Nanobody design against a DUF3630 family protein

The target is a DUF3630 family protein from Moritella: MNTVESVINEIMFIAISRPDAIDITVEYSGVSDSLSVKVMPRGFDYINTTTESYEAAILYRTDVWLNEPGPMQTALEAKSKILELMATSVNVGVAA

The starting binder is a nanobody, numbered sequentially along its chain: QVQLVESGGGLVQAGGSLRLSCAASGYTSGIYAMGWYRQAPGKERELVAGISVSDGRTYYADSVKGRFTISRDNAKNTVYLQMNSLKPEDTAVYYCAALANIEGVEIYWGQGTQVTVSS

The two are predicted to dock like this:
């Protein structure tokens, strides 16, 4: 049976791959004892954006709360969603 | 399918060195990253080192920094783990791993190679 730590280790391995289409950010906070995962489009213009445009561009965001019930399910969902986004990052529609 | 074949494990005295190899074959064009995990008796499998195919960035677990070096031969789809200054605590089965998009993005695992470090 996998542990939350083993799933987090897999998420880290996925993040270090640095796929071409998305930016994967993983951050641990000791204050909340949580792991934050956020996925943005690669090349997002952080300088010329609004809060509204930034929030709309987030492809996926979650927090894994390690001191609370249910972190395994959240971690597995995060892994699954990141892999899905990587698989769909190849241009499948009309590009310019 | 992608197949991962590890080699280079064995018995070595503390302070010694080993070099692990992992050759990837099959559909290797979809590989995003390769790396090494290890599993010691009674412990969870842990990520030891990884290398991004796209930019060659490396990752090392704190317990092996400065002693282990991961590298990749792009022409042969082979990743290596140079293990120096080995300690008894490094004793484990070492697994090659690849993150690849073949029929969806998944992590693929080798069968593992035993590394035993005697004191």
């Amino acid at each position: 049976m996998n542990t939350v730590e083993s799933v987090i280790n897999e998420i880290m391995f996925i993040a270090i791959s640095r796929p071409d289409a998305i930016d994967i950010t993983v951050e641990y906070s000791g204050v909340s004892d949580s792991l934050s995962v956020k996925v943005m489009p690669r090349g997002f213009d952080y300088i010329n954006t609004t809060t509204e445009s930034y929030e709309a561009a987030i492809l996926y965001r979650t927090d894994v709360w390690l001191n609370e019930p249910g972190p395994m399910q959240t971690a597995l969902e995060a892994k699954s969603k990141i892999l899905e986004l990587m698989a769909t990052s190849v241009n499948v529609g009309v590009a310019a | 399918q992608v197949q991962l074949v590890e080699s280079g494990g064995g018995l070595v005295q503390a302070g010694g060195s080993l070099r692990l190899s992992c050759a990837a074959s099959g559909y290797t064009s979809g590989i995003y990253a390769m790396g090494w995990y290890r599993q010691a008796p009674g412990k969870e499998r842990e990520l030891v080192a990884g290398i991004s195919v796209s930019d060659g960035r490396t990752y090392y677990a704190d317990s092996v920094k400065g002693r282990f070096t991961i590298s990749r031969d792009n022409a042969k789809n082979t990743v290596y783990l140079q293990m120096n200054s080995l300690k008894p605590e490094d004793t484990a089965v070492y697994y090659c791993a690849a993150l690849a998009n073949i029929e969806g993005v998944e992590i693929y695992w080798g069968q593992g190679t035993q590394v035993t470090v005697s004191s």

All structures and binding outcomes here are computed predictions, and none is measured in an assay.

The first mutant, R57Q+V105F, binds more favorably than the starting sequence in simulations of the complex. In the binder's CDR2, R57 lies against target R18, putting two positive charges close together, and glutamine keeps the contact without the charge. In CDR3, V105 rests on the target's helical residues L83, M86 and A87, and the larger phenylalanine also reaches V90, although binder Y32 and L99 lose touch with M86. Less repulsion and fuller hydrophobic coverage could each contribute. Both swaps go forward into the parent sequence, the best design so far.

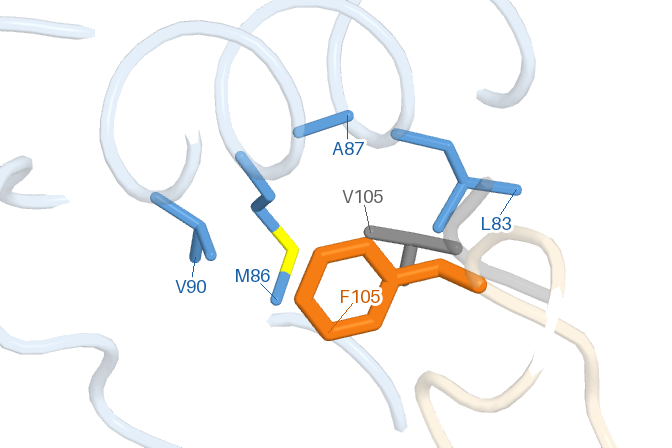
V105F beside target L83, M86, A87 and V90, with the old side chain gray, the new one orange and the target's residues blue. Each close-up shows one of several predicted models, with close polar atoms joined by dashes; the discussion ignores those that don't recur across predictions.

With G35R+A98L in place, the binder is predicted to fall far short of the parent sequence. Binder G35 in CDR1 and A98 in CDR3 only graze target F13, and the mutant has no reliable pose to inspect. A long, charged arginine may be hard to fit beside this aromatic ring, but the leucine could also be responsible.

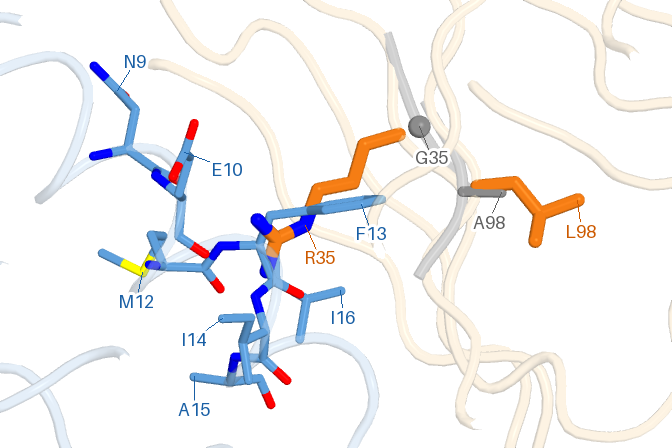
G35R+A98L laid onto the parent's pose, near target E10, F13 and I14.

Scoring of S54V+L99A places it far below the parent sequence. Binder S54 in CDR2 lightly brushes target S17 and R18, while L99 in CDR3 rests on target I14. No dependable complex emerges. Alanine probably gives up useful hydrophobic contact, and valine offers no polar group to the target's loop at R18.

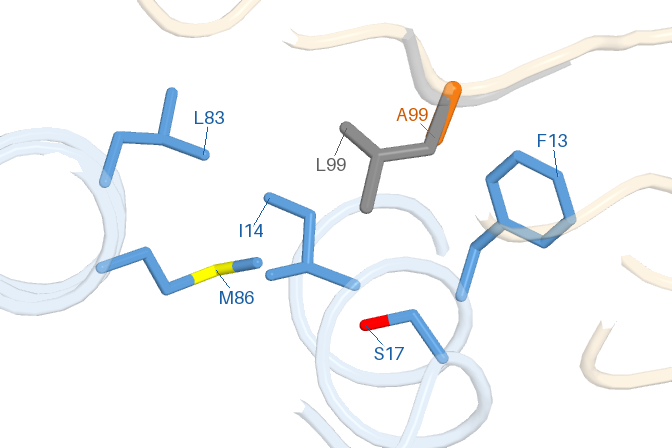
L99A laid onto the parent's pose, near target F13, I14 and M86.

For S54D+Y59V, predicted binding deteriorates sharply. Binder Y59 in CDR2 covers target M12 and I16, a surface that the short valine may struggle to span. Aspartate adds a negative charge at position 54, right next to the binder's own D55. The mutant's placement is too uncertain to show which matters.

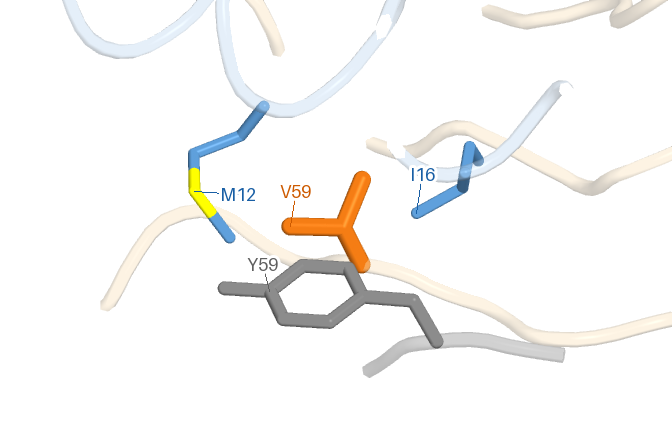
Y59V with target M12 and I16.

In silico, D55E+I107E should greatly lower affinity for the target. Binder D55 in CDR2 forms a salt bridge with target R18, and I107 in CDR3 lies against target E10 and F13. Glutamate preserves the charge at 55, but at 107 it puts an acid beside another acid and an aromatic ring. That mismatch is a plausible cause, though the model finds no convincing pose to confirm it.

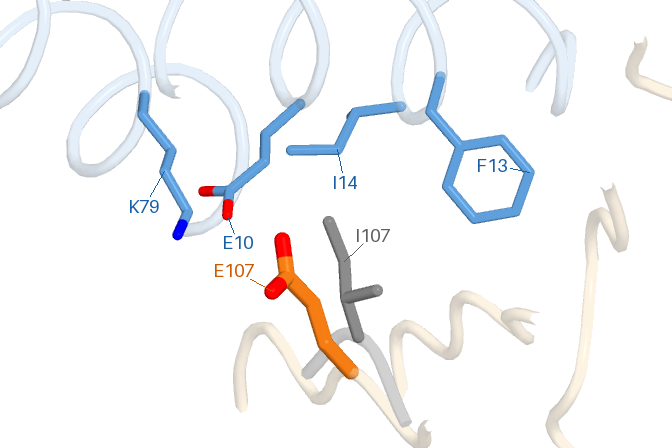
I107E laid onto the parent's pose, near target E10, F13 and I14.

What S54R+Q57F produces is tighter predicted binding. Where serine hardly touches the target, binder R54 reaches into a loop, forming a salt bridge with target D20 and a hydrogen bond to the backbone of R18. These gains seem to offset its closeness to the positive target residues R18 and R42. Binder F57 keeps glutamine's contact with R18 and adds target I16, a natural partner for a hydrophobic ring, and binder D55 now also packs against R18. Neither swap is tested alone, and both join the parent sequence.

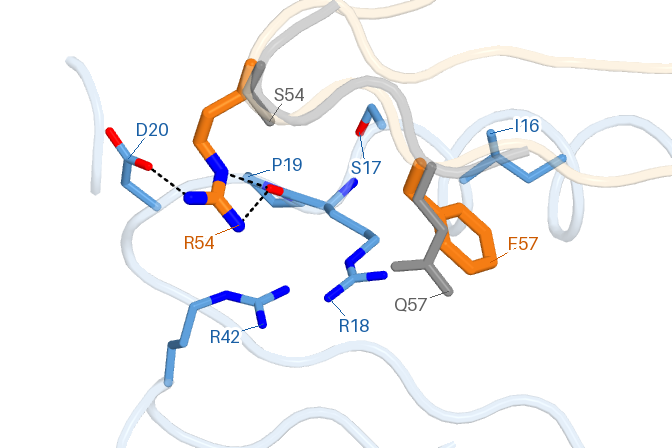
S54R+Q57F with target I16, R18, D20 and R42.

In simulations, the S52L mutant binds far less favorably than the parent sequence. Binder S52 in CDR2 sits against target S17 and hydrogen bonds to its backbone. The leucine mutant cannot be placed with confidence, and as a single swap it ties the loss to this position. Leucine has no hydroxyl and needs more room, so the site probably calls for a small polar side chain.

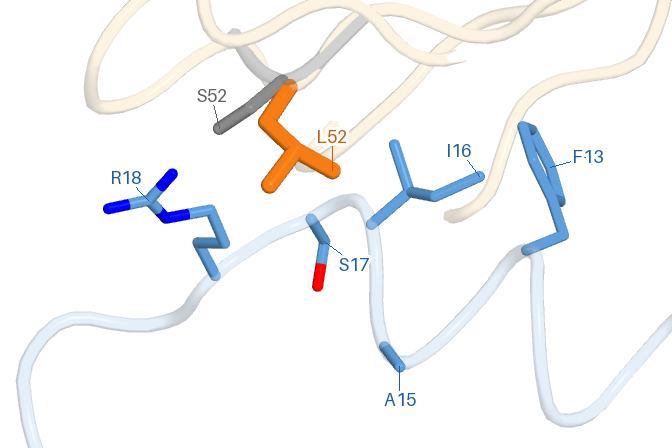
S52L laid onto the parent's pose, near target I16, S17 and R18.

With A33P+S52G in place, the modelled binder badly underperforms the parent sequence. Binder A33 in CDR1 nestles against target F13 and S17, and proline may distort its backbone. Glycine at 52 cannot crowd anything, but like leucine it gives up the side-chain hydrogen bond to target S17. Either swap could explain why no credible pose is found.

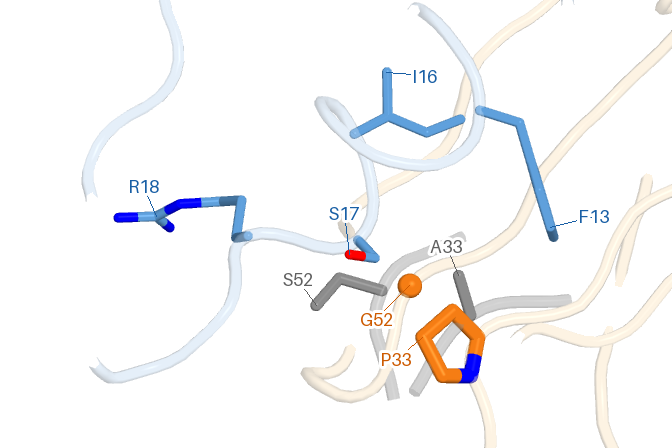
A33P+S52G with target F13, I16, S17 and R18.

Scoring of A33V+L99V puts it below the parent sequence. Binder V33 keeps alanine's contacts with target F13 and S17 and adds I16, which binder S52 now touches too. Binder V99 holds on to target I14 and picks up F13. These extra contacts do not explain the decline. Valine branches close to the backbone and may fit awkwardly at either site, a reminder that touching more residues need not mean fitting better.

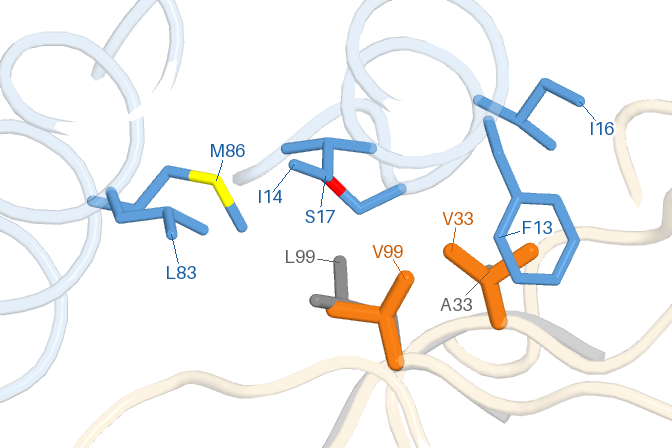
A33V+L99V with target F13, I14, I16 and S17.

For A33L+S52Y, binding probably deteriorates a great deal. The binder adopts a different pose, in which L33 leaves target F13 and S17 for Y46. Binder Y52 abandons S17, lies against target D23 and R42, and hydrogen bonds to D23 and the backbone of G43. Two enlarged side chains likely cannot fit the original arrangement, and the new bonds do not appear to compensate.

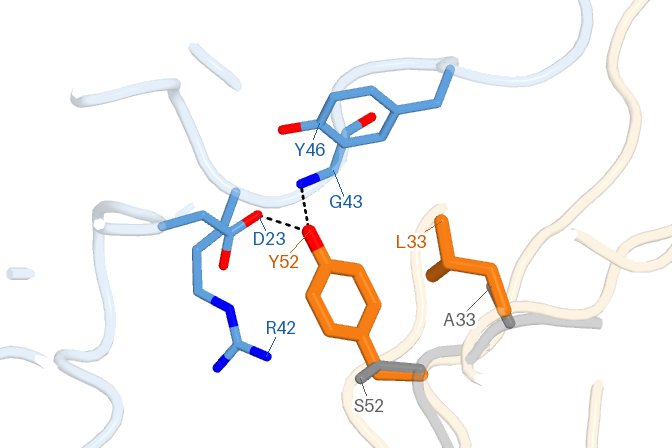
A33L+S52Y with target D23, R42, G43 and Y46, the old binder laid onto the new pose.

In silico, D55E+A98L should reduce affinity substantially. Binder E55 keeps the salt bridge to target R18 and adds one to R42, while binder R54 is no longer close to those positive charges. Binder L98, like alanine, only skims target F13, which binder L99 now contacts. All this looks harmless or helpful, but binder S52 loses its hydrogen bond to the target S17 backbone. The longer acid may shift CDR2 out of position, though the leucine cannot be ruled out.

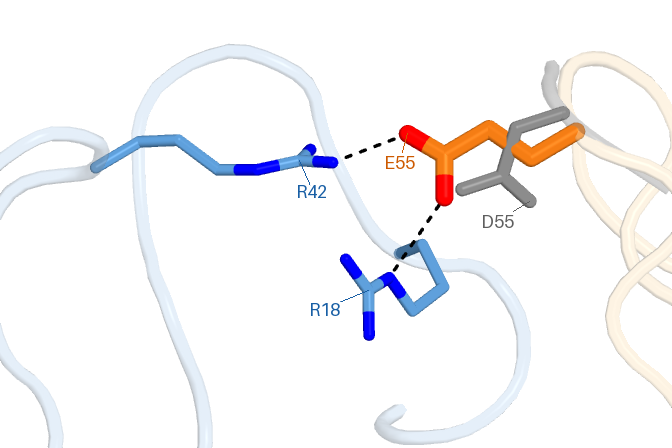
D55E with target R18 and R42.

A98H produces tighter binding in the model. Histidine at this CDR3 position has no more than alanine's glancing contact with target F13, while neighboring binder L99 gains contact with that ring. Histidine may help shape the loop, but the contacts leave the benefit largely unexplained, since L99 makes the same gain in D55E+A98L. Bulk alone is evidently no obstacle at 98. H98 becomes part of the parent sequence.

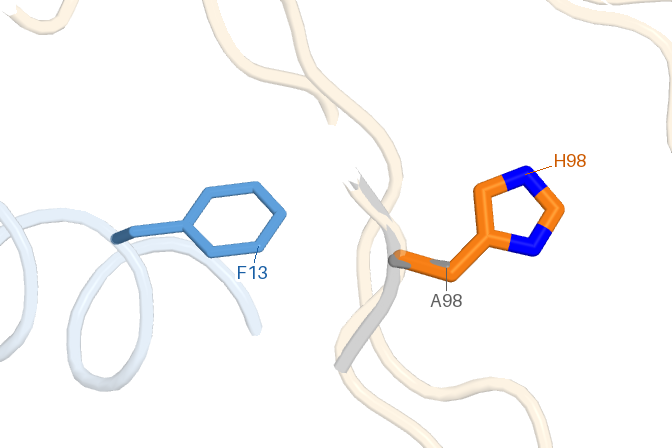
A98H beside target F13.

Simulations have the Y59W+F105N mutant binding much less favorably than the parent sequence. Binder W59 keeps target I16 but loses M12, as does the binder's framework residue L47. Binder N105 hydrogen bonds to the backbone of target L83 but gives up phenylalanine's contacts with M86, A87 and V90, although binder Y32 returns to M86. Hydrophobic coverage shrinks at both sites, and one hydrogen bond seems poor repayment.

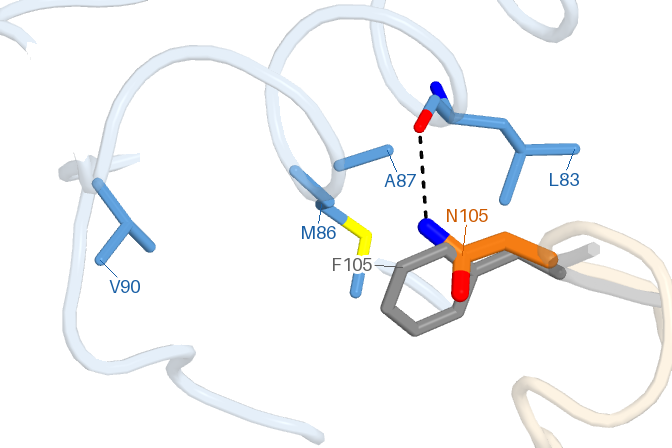
F105N with target L83, M86, A87 and V90.

With A33T+S52F in place, the binder is expected to trail the parent sequence by a wide margin. Both binder positions normally press against target S17, and the mutant yields no trustworthy pose. Threonine adds a branch next to target F13, while phenylalanine replaces the bonding hydroxyl of S52 with a large ring. The result fits the view that this part of the interface has little spare room and depends on the serine.

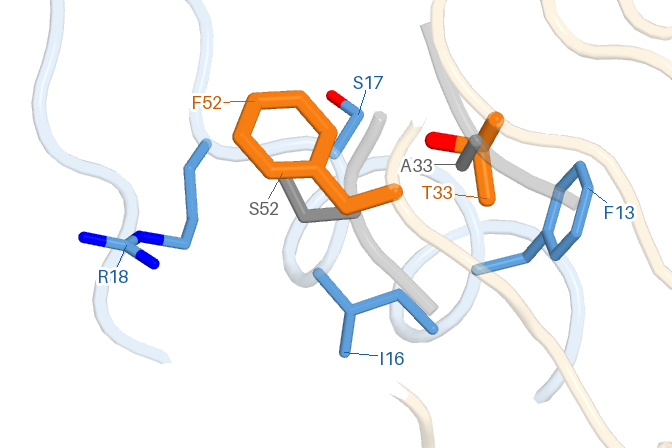
A33T+S52F with target F13, I16, S17 and R18.

Scoring places I107V below the parent sequence. Valine is just one carbon smaller than isoleucine, and it keeps the contact with target F13 but no longer reaches E10. Binder L99 also loses F13. The full length of isoleucine therefore seems to help CDR3 sit snugly against this helix.

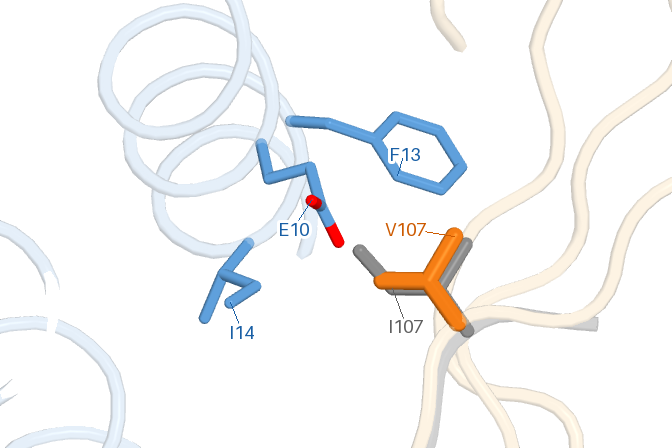
I107V with target E10, F13 and I14.

For Y59N+L99E, modelled binding falls steeply. Binder Y59 normally covers target M12 and I16, and binder L99 covers F13 and I14. The mutant offers these hydrophobic surfaces an amide and an acid, both costly to take out of water. That is a likely reason for the loss, but without a well-defined pose it remains an inference.

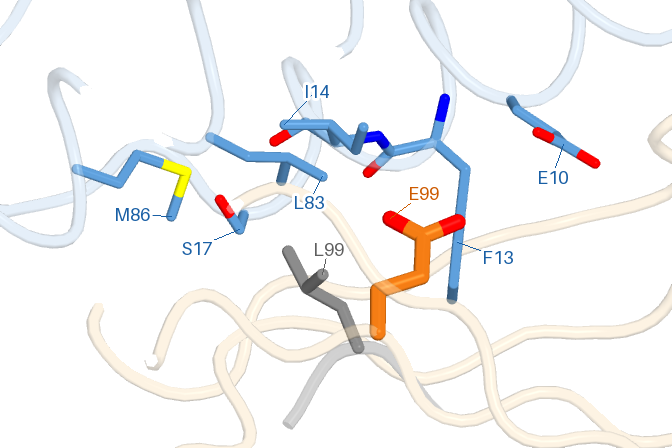
L99E laid onto the parent's pose, near target E10, F13 and I14.

The best design overall is the A98H mutant, which carries S54R+R57F+A98H+V105F relative to the start. It is predicted to bind far better than the starting nanobody, with moderate confidence in its interface.

Its sequence is: QVQLVESGGGLVQAGGSLRLSCAASGYTSGIYAMGWYRQAPGKERELVAGISVRDGFTYYADSVKGRFTISRDNAKNTVYLQMNSLKPEDTAVYYCAHLANIEGFEIYWGQGTQVTVSS

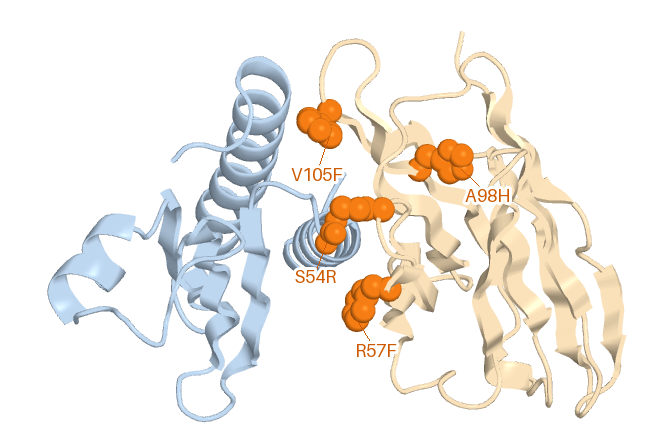
The final complex, with the target pale blue, the binder pale orange and the side chains that differ from the start as orange spheres.

The predictions favor a binder that covers the target's helix around F13 with well-fitted, mostly hydrophobic side chains. Binder A33, L99 and I107 surround that ring, along with Y37, L47 and A97, which remain untested. Tyrosine at binder 59 spans target M12 and I16, and phenylalanine at 105 covers the second helical patch, from target L83 to V90. Histidine is favored at 98, apparently for an indirect reason.

Where the first helix gives way to a loop, the predictions favor precise polar contacts: binder S52 to the backbone of target S17, binder D55 to target R18, and binder R54 to target D20. Beside them, the preferred residue at binder 57 is an uncharged ring lying on target I16 and R18.

The clearest changes to avoid are enlarging S52 and shortening I107, since each lowers predicted binding on its own. Paired swaps also caution against replacing A33 or G35, lengthening D55, placing leucine at 98, changing Y59, and putting small or strongly polar side chains at 99, 105 or 107, though their individual shares of the loss are unknown.